# Nanobody recognition of a DUF982 protein

The target was a DUF982 domain-containing protein from Rhizobiaceae, possibly a single domain of it. The site was mostly helical, with a short stretch of loop.

Target sequence: MASVITILFSSRWRRSVNVGTDDLLSLQIRGPADAIRHMRENFRCKSGPTYWHAFELCHAAVRGELQTEFARAPFVAACAEDDAVARGG

Starting nanobody: QVQLQESGGGLVQAGGSLRLSCVASGRTSSLKQTVWFRQAPGKERKFVAAIKDGTANYAESVKGRFTISRDNAKNTVHLQMNSLKPEDTAVYYCHSEADDEDEFYWGKGTQVTVSS

Here is the predicted structure of the unmutated complex.
């Protein structure tokens, strides 16, 4: 099966997402590829529908199937949920 | 509380068509971004199609066969599925973001079965 090789790895959201609570140490997540790496490497809880939704949509954006901006809000929601888990929520 | 309800699933022969609907009820909030996913037996849920602000996006496996559309008057999103194949067999879920971007809603899913 032929696949689209790599067309949108460098695609960026119009507005990046800043993650972290410390202004000096916050990370700037610039687009779906960055978001996937951050979710794999830094999330404390990698399960549940919110995580899965963001992960799949960011992958779809990287595959060129979904416009990059469609994946931003799902990623923001996943970050908020992961932050709530860290606070004992 | 807003609930999403999928409908339109069923059993159809290969080559046939189905039209799925995703309807929001319970609140007057508009649906902003709606995404259809599907989950085949034993597999992960996968992206199918999305619509936001009149712009539609499709997974490569369904492009040209499926059409997503929104009826703003009825706060309803449709997925027209043509030229169905056995590999389209799955439970189809809609997932939607309301105008308030802090809330996302899931439907319960509707079964689509395509027989040869």
């Amino acid at each position: 099966m032929a696949s689209v090789i790599t067309i949108l790895f460098s695609s960026r959201w119009r507005r990046s997402v800043n993650v972290g609570t410390d202004d000096l140490l916050s990370l700037q997540i610039r687009g779906p590829a960055d978001a996937i790496r951050h979710m794999r490497e830094n999330f404390r809880c990698k399960s549940g529908p919110t995580y899965w939704h963001a992960f799949e949509l960011c992958h779809a954006a990287v595959r060129g199937e979904l416009q990059t901006e469609f994946a931003r809000a799902p990623f923001v929601a996943a970050c908020a949920e992961d932050d709530a888990v860290a606070r004992g929520g | 509380q807003v609930q999403l309800q999928e409908s339109g699933g069923g059993l159809v022969q290969a080559g046939g068509s189905l039209r799925l609907s995703c309807v929001a009820s319970g609140r007057t909030s508009s649906l902003k971004q709606t995404v259809w996913f599907r989950q085949a037996p034993g597999k992960e849920r996968k992206f199918v199609a999305a619509i936001k602000d009149g712009t539609a996006n499709y997974a490569e496996s369904v492009k040209g066969r499926f059409t997503i559309s929104r009826d703003n008057a009825k706060n309803t999103v449709h997925l027209q599925m043509n030229s169905l194949k056995p590999e389209d067999t799955a439970v189809y879920y809609c997932h939607s973001e309301a105008d308030d971007e802090d809330e996302f809603y899931w439907g319960k899913g509707t079964q689509v079965t395509v027989s040869s």

On the target, the site ran from P49 to A60 and from F70 to A80, with loop residues E65, L66 and Q67 between. Numbering is sequential along each chain. All structures and binding outcomes were computed rather than measured. Each trial edited the best nanobody so far, called the reference.

## Trial 1: A50S/F104H

The binder's A50, in CDR2, packed on target F70, while F104, in CDR3, lay against target A73, P74 and A77. A50S/F104H brought a large loss of predicted affinity. No reliable bound pose emerged. Both edits added polarity against nonpolar surface, which may have been costly, but their effects were not separated.

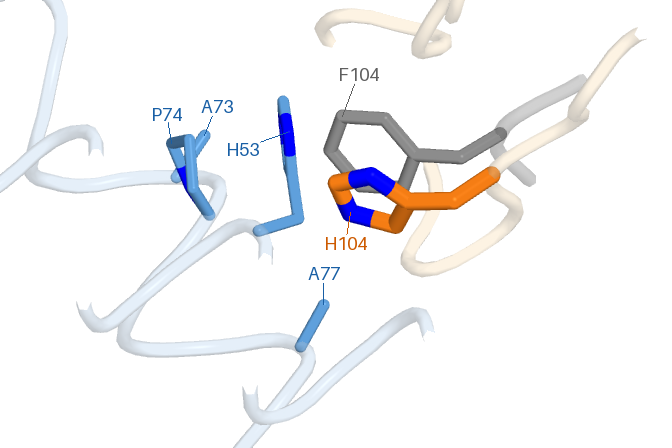
F104H beside target H53, A73, P74 and A77, with the old side chain gray, the new one orange and target residues blue. The close-ups each come from a single predicted structure, whose polar contacts are dashed; the text goes by what most predictions agree on, which may be fewer bonds.

## Trial 2: Q33I/K52D/F104L

Binder Q33, in CDR1, hydrogen-bonded to the backbone of target F70 and, like K52 in CDR2, packed on that residue. F104 covered target A73, P74 and A77. Judged against the reference, Q33I/K52D/F104L greatly diminished predicted binding. The complex could not be placed with confidence. A short, charged aspartate probably replaced lysine's long aliphatic stem poorly, though any of the edits could have been responsible.

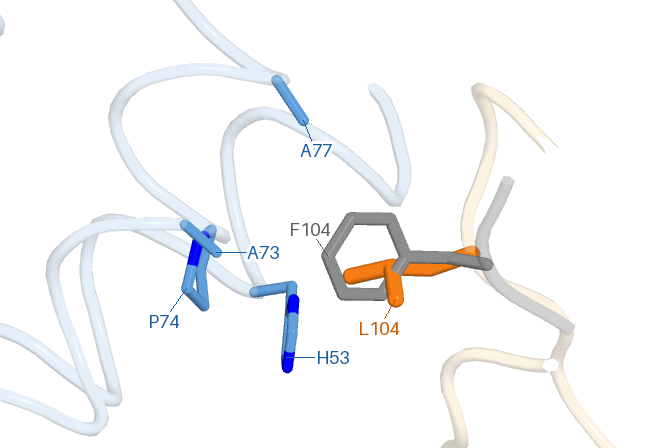
F104L near target H53, A73, P74 and A77, with the variant laid onto the reference pose.

## Trial 3: F104A

This edit alone removed the binder ring resting on target A73, P74 and A77. The F104A variant was a weaker predicted binder than the reference. Alanine made no lasting contact, suggesting that the patch needed nonpolar cover that nothing else in this design supplied.

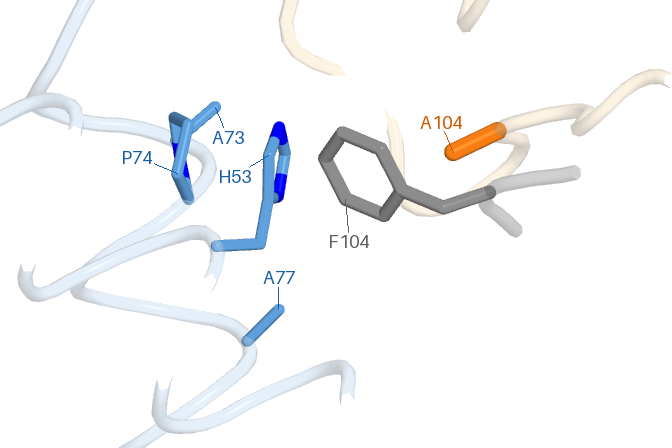
F104A with target H53, A73, P74 and A77.

## Trial 4: I51V/Y58H

In CDR2, I51 only grazed target F70, and Y58 grazed target E65. I51V/Y58H roughly matched the reference in predicted binding and was not kept. Both contacts stayed marginal, consistent with peripheral positions. A new salt bridge between binder E101 and target R15 brought no evident benefit.

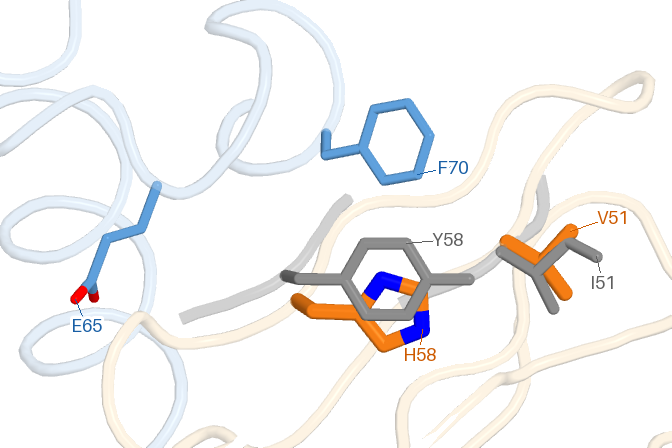
Y58H and I51V with target E65 and F70.

## Trial 5: T55I/E103R

Binder T55, in CDR2, brushed target Q67 and F70; E103, in CDR3, had no steady partner. The model suggested that T55I/E103R raised affinity, and the variant became the reference. I55 packed on F70, while R103 stayed unengaged and binder W106 lost its packing on target H53. Added hydrocarbon against the aromatic ring was a plausible cause, although the charge reversal may have contributed.

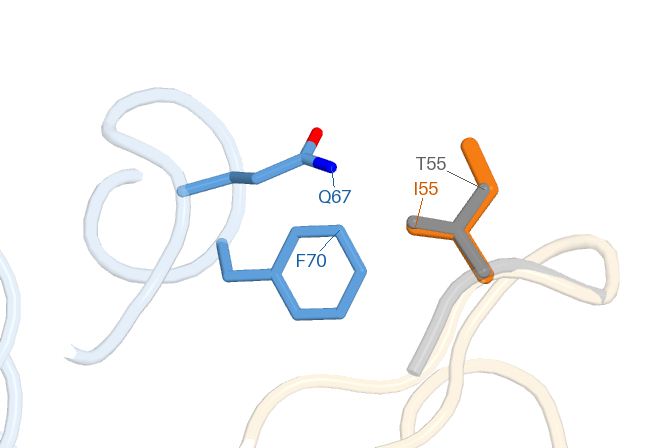
T55I with target Q67 and F70.

## Trial 6: I55V/E101K

Binder I55 rested on target F70, and E101 lightly touched target R15 and R72. I55V/E101K gave approximate parity in predicted affinity, so the reference stood. Valine still reached F70, apparently making isoleucine's extra carbon dispensable. K101 made no persistent contact, and the faint arginine contacts seemed to matter little.

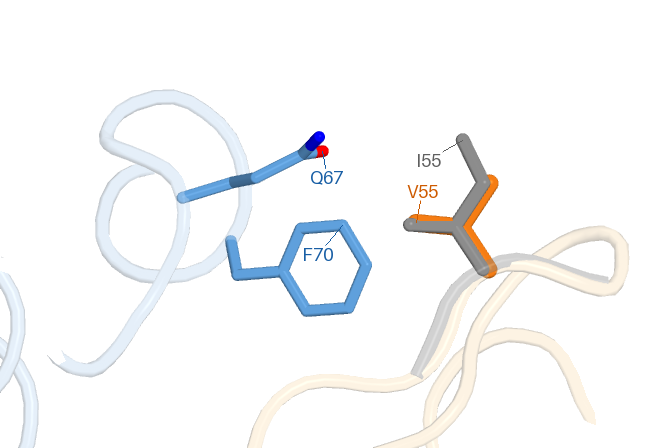
I55V with target Q67 and F70.

## Trial 7: N57R/Y58F

Binder N57, in CDR2, packed on target L66 and Q67 and hydrogen-bonded to the Q67 backbone. Y58 skimmed target E65. Against the reference, N57R/Y58F sharply reduced predicted binding. No dependable pose remained. A compact amide can pair with a backbone at close range, an arrangement that the much longer arginine probably could not reproduce.

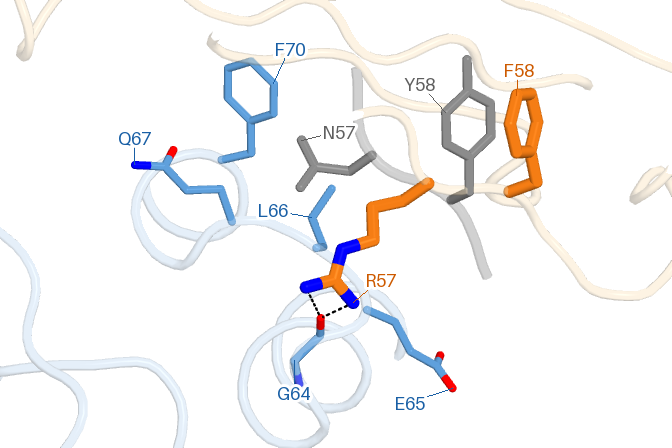
N57R and Y58F with target G64, E65, L66, Q67 and F70.

## Trial 8: N57K/Y58F/A59Y

Binder N57 held the target loop at L66 and Q67, while Y58 and A59 sat at the fringe of target E65. The N57K/Y58F/A59Y variant was a far weaker predicted binder. Its placement was again uncertain. Loss of the amide was a likely cause, but the bulky Y59 and the repeated Y58F could not be excluded.

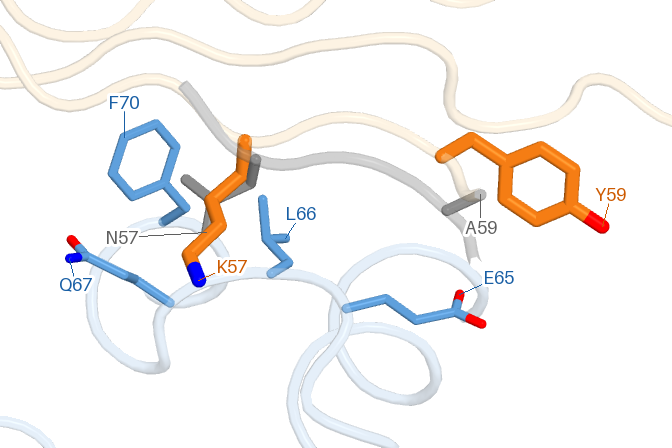
N57K and A59Y with target E65, L66, Q67 and F70.

## Trial 9: Q33L

Binder Q33 both packed on target F70 and hydrogen-bonded to its backbone. Q33L outperformed the reference in predicted binding and replaced it. Leucine gave up the bond but packed on both F70 and target P74. Binder N57 also gained packing on F70, while A50 lost it. Covering these two nonpolar rings was apparently worth more than the polar link.

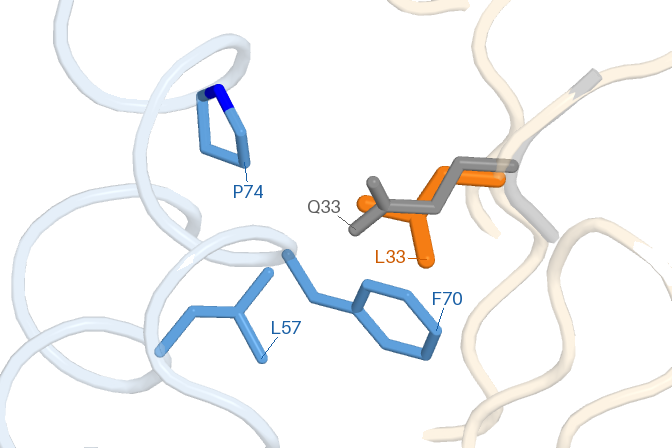
Q33L with target L57, F70 and P74.

## Trial 10: K52W/D102W

Binder K52 lay on target F70, and D102, in CDR3, on target V76. The model suggested that K52W/D102W lowered affinity, and it was set aside. W52 still packed on F70, but W102 left V76 and only grazed target A77. Binder N57 lost F70, and binder V35 lost target H53. The large indoles may have displaced neighbouring contacts without adding useful ones.

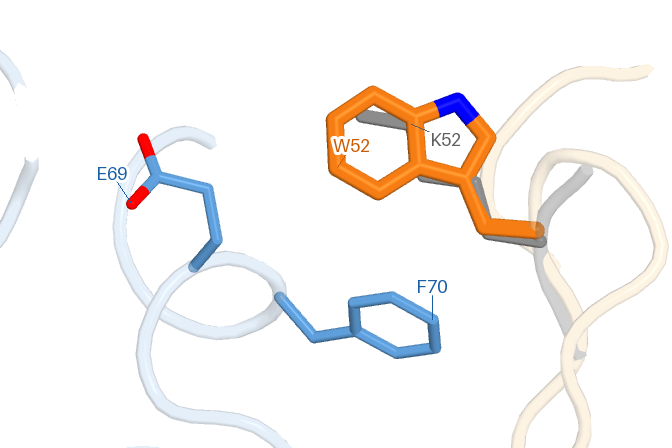
K52W with target E69 and F70.

## Trial 11: V35L/Y58F

Binder V35, in CDR1, packed on target H53 and L57, while Y58 scarcely met target E65. V35L/Y58F brought a loss of predicted affinity and was dropped. L35 retained only L57, and F58 remained marginal. Target H53 lost its hydrogen bond with binder H95 and its packing with H95 and F104, gaining R45 and W106 instead. The longer leucine probably disturbed the fit around H53. Because a pose survived, Y58F alone seemed unlikely to explain the earlier collapses.

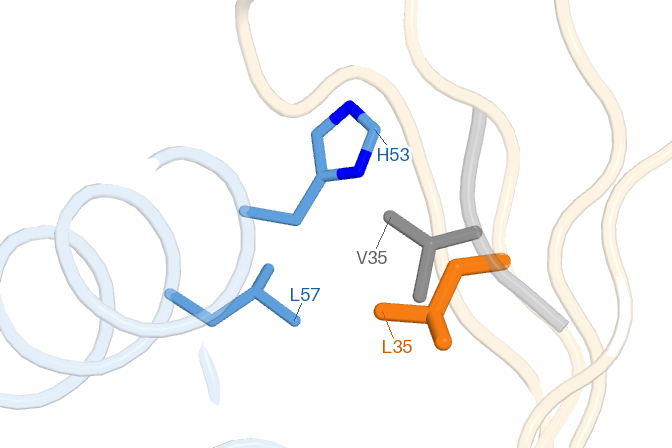
V35L with target H53 and L57.

## Trial 12: A50M/N57Y/Y58F

Binder A50 now grazed target L66, and Y58 grazed target E65. N57 packed on target L66, Q67 and F70 and retained its backbone bond. Judged against the reference, A50M/N57Y/Y58F greatly weakened predicted binding. No convincing pose was found. Methionine and tyrosine may have crowded the loop. Every replacement of N57 had coincided with this result, though always alongside other edits.

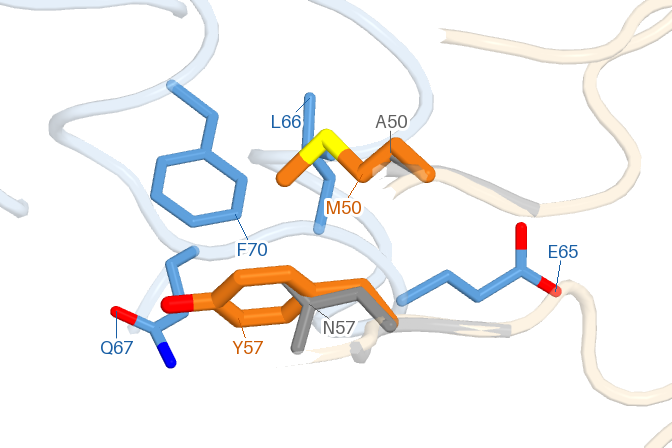
N57Y and A50M near target E65, L66, Q67 and F70, with the variant laid onto the reference pose.

## Trial 13: D99E

Binder D99, in CDR3, had no stable contact with the target. The D99E variant was predicted to be a roughly equivalent binder and was not retained. Glutamate also found no partner, as might be expected from lengthening an unengaged side chain without changing its charge.

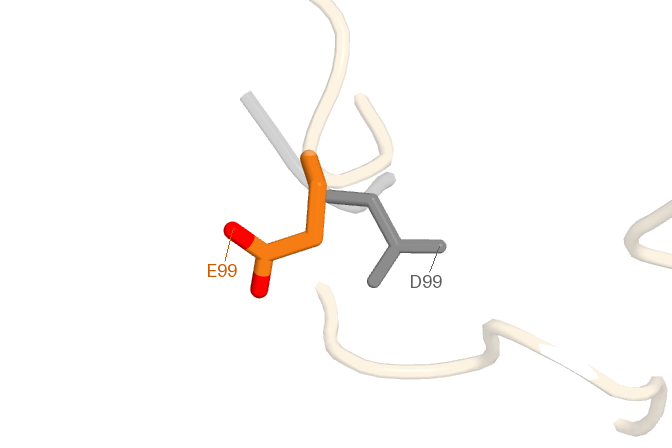
D99E, with no target residue close enough to be drawn.

## Trial 14: E97V/A98D/F104A

In CDR3, E97 brushed target A73, A98 had no steady contact, and F104 packed on target H53, A73, P74 and A77. E97V/A98D/F104A surpassed the reference in predicted binding and was carried forward. V97 packed on A73 and P74, D98 remained unengaged, and A104 grazed target T50 and A77. Binder W106 gained packing on T50, while V35 lost H53. F104A alone had lowered predicted affinity in trial 3, so valine plausibly took over the ring's role, though its effect was not isolated.

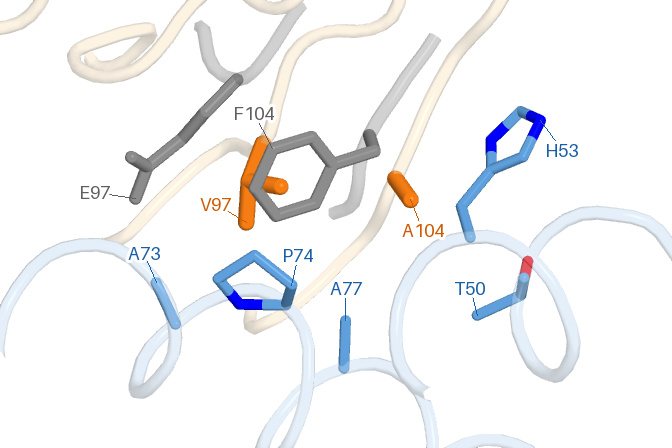
F104A and E97V with target T50, H53, A73, P74 and A77.

## Trial 15: G54S/A104L

Binder G54, in CDR2, made no steady contact, and A104 lightly touched target T50 and A77. The model suggested that G54S/A104L reduced affinity, leaving the reference in place. L104 packed on target T50 and H53, but W106 lost T50; S54 found no partner. Leucine may have competed with the tryptophan, or serine may have restricted the CDR2 backbone.

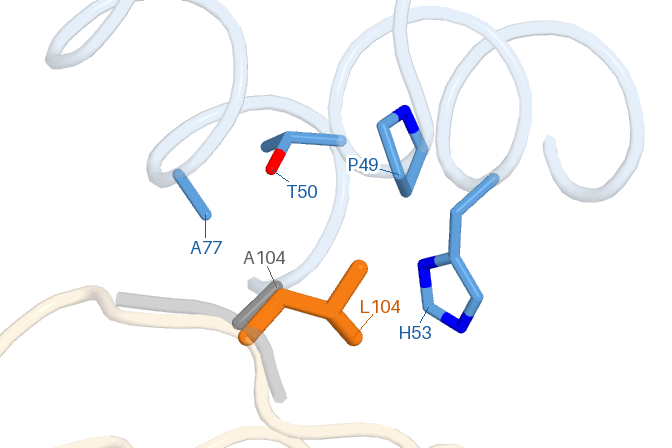
A104L with target P49, T50, H53 and A77.

## Trial 16: I55L/D102N

Binder I55 packed on target F70, and D102 on target V76. I55L/D102N left predicted affinity near parity and was not adopted. N102 kept the V76 contact, suggesting that charge was unimportant there. L55 only skimmed target Q67 and F70, but binder N57 gained a hydrogen bond to Q67 that may have compensated.

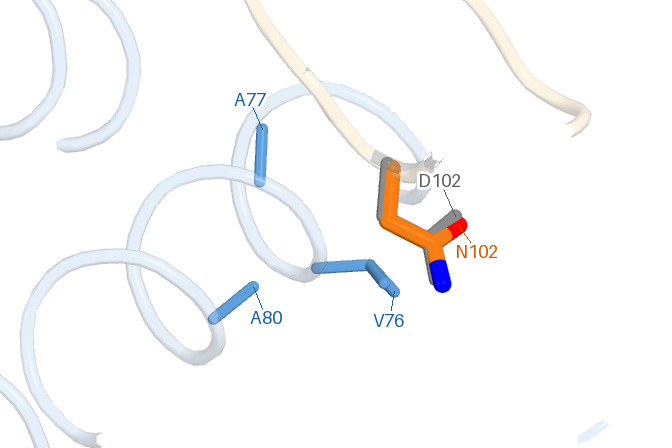
D102N with target V76, A77 and A80.

## What the target wants from a binder

The best design came from trial 14 and carried Q33L/T55I/E97V/A98D/E103R/F104A. It had a confidently modelled interface and far better predicted binding than the start.

Final nanobody: QVQLQESGGGLVQAGGSLRLSCVASGRTSSLKLTVWFRQAPGKERKFVAAIKDGIANYAESVKGRFTISRDNAKNTVHLQMNSLKPEDTAVYYCHSVDDDEDRAYWGKGTQVTVSS

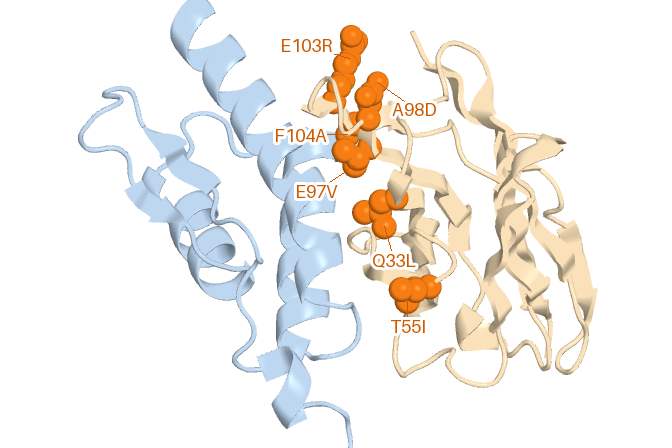
The final complex, with the target pale blue, the binder pale orange and side chains that differ from the start as orange spheres.

The predictions favored moderate-sized nonpolar side chains over target F70, A73 and P74: leucine at binder position 33, isoleucine or valine at 55, and valine at 97 paired with alanine at 104. Without that valine, phenylalanine at 104 was preferred. They also favored keeping K52 on F70, a compact D102 or N102 on target V76, and N57 against the target loop.

Unedited residues carried much of the remaining interface. Binder F37 and F47 covered target E56 and L57, with F47 extending to A60, E65 and L66, while the backbones of binder F47 and E60 bonded to target E56 and E65, respectively. Binder R45 and H95 hydrogen-bonded to target H53, and W106 packed on target P49 and T50.

The predictions disfavored variants with larger side chains at binder positions 35 and 57, tryptophans at 52 and 102, or added polarity at 50 and 104, although each of these came with other edits. They favored covering the nonpolar patch while preserving the close polar contacts around it.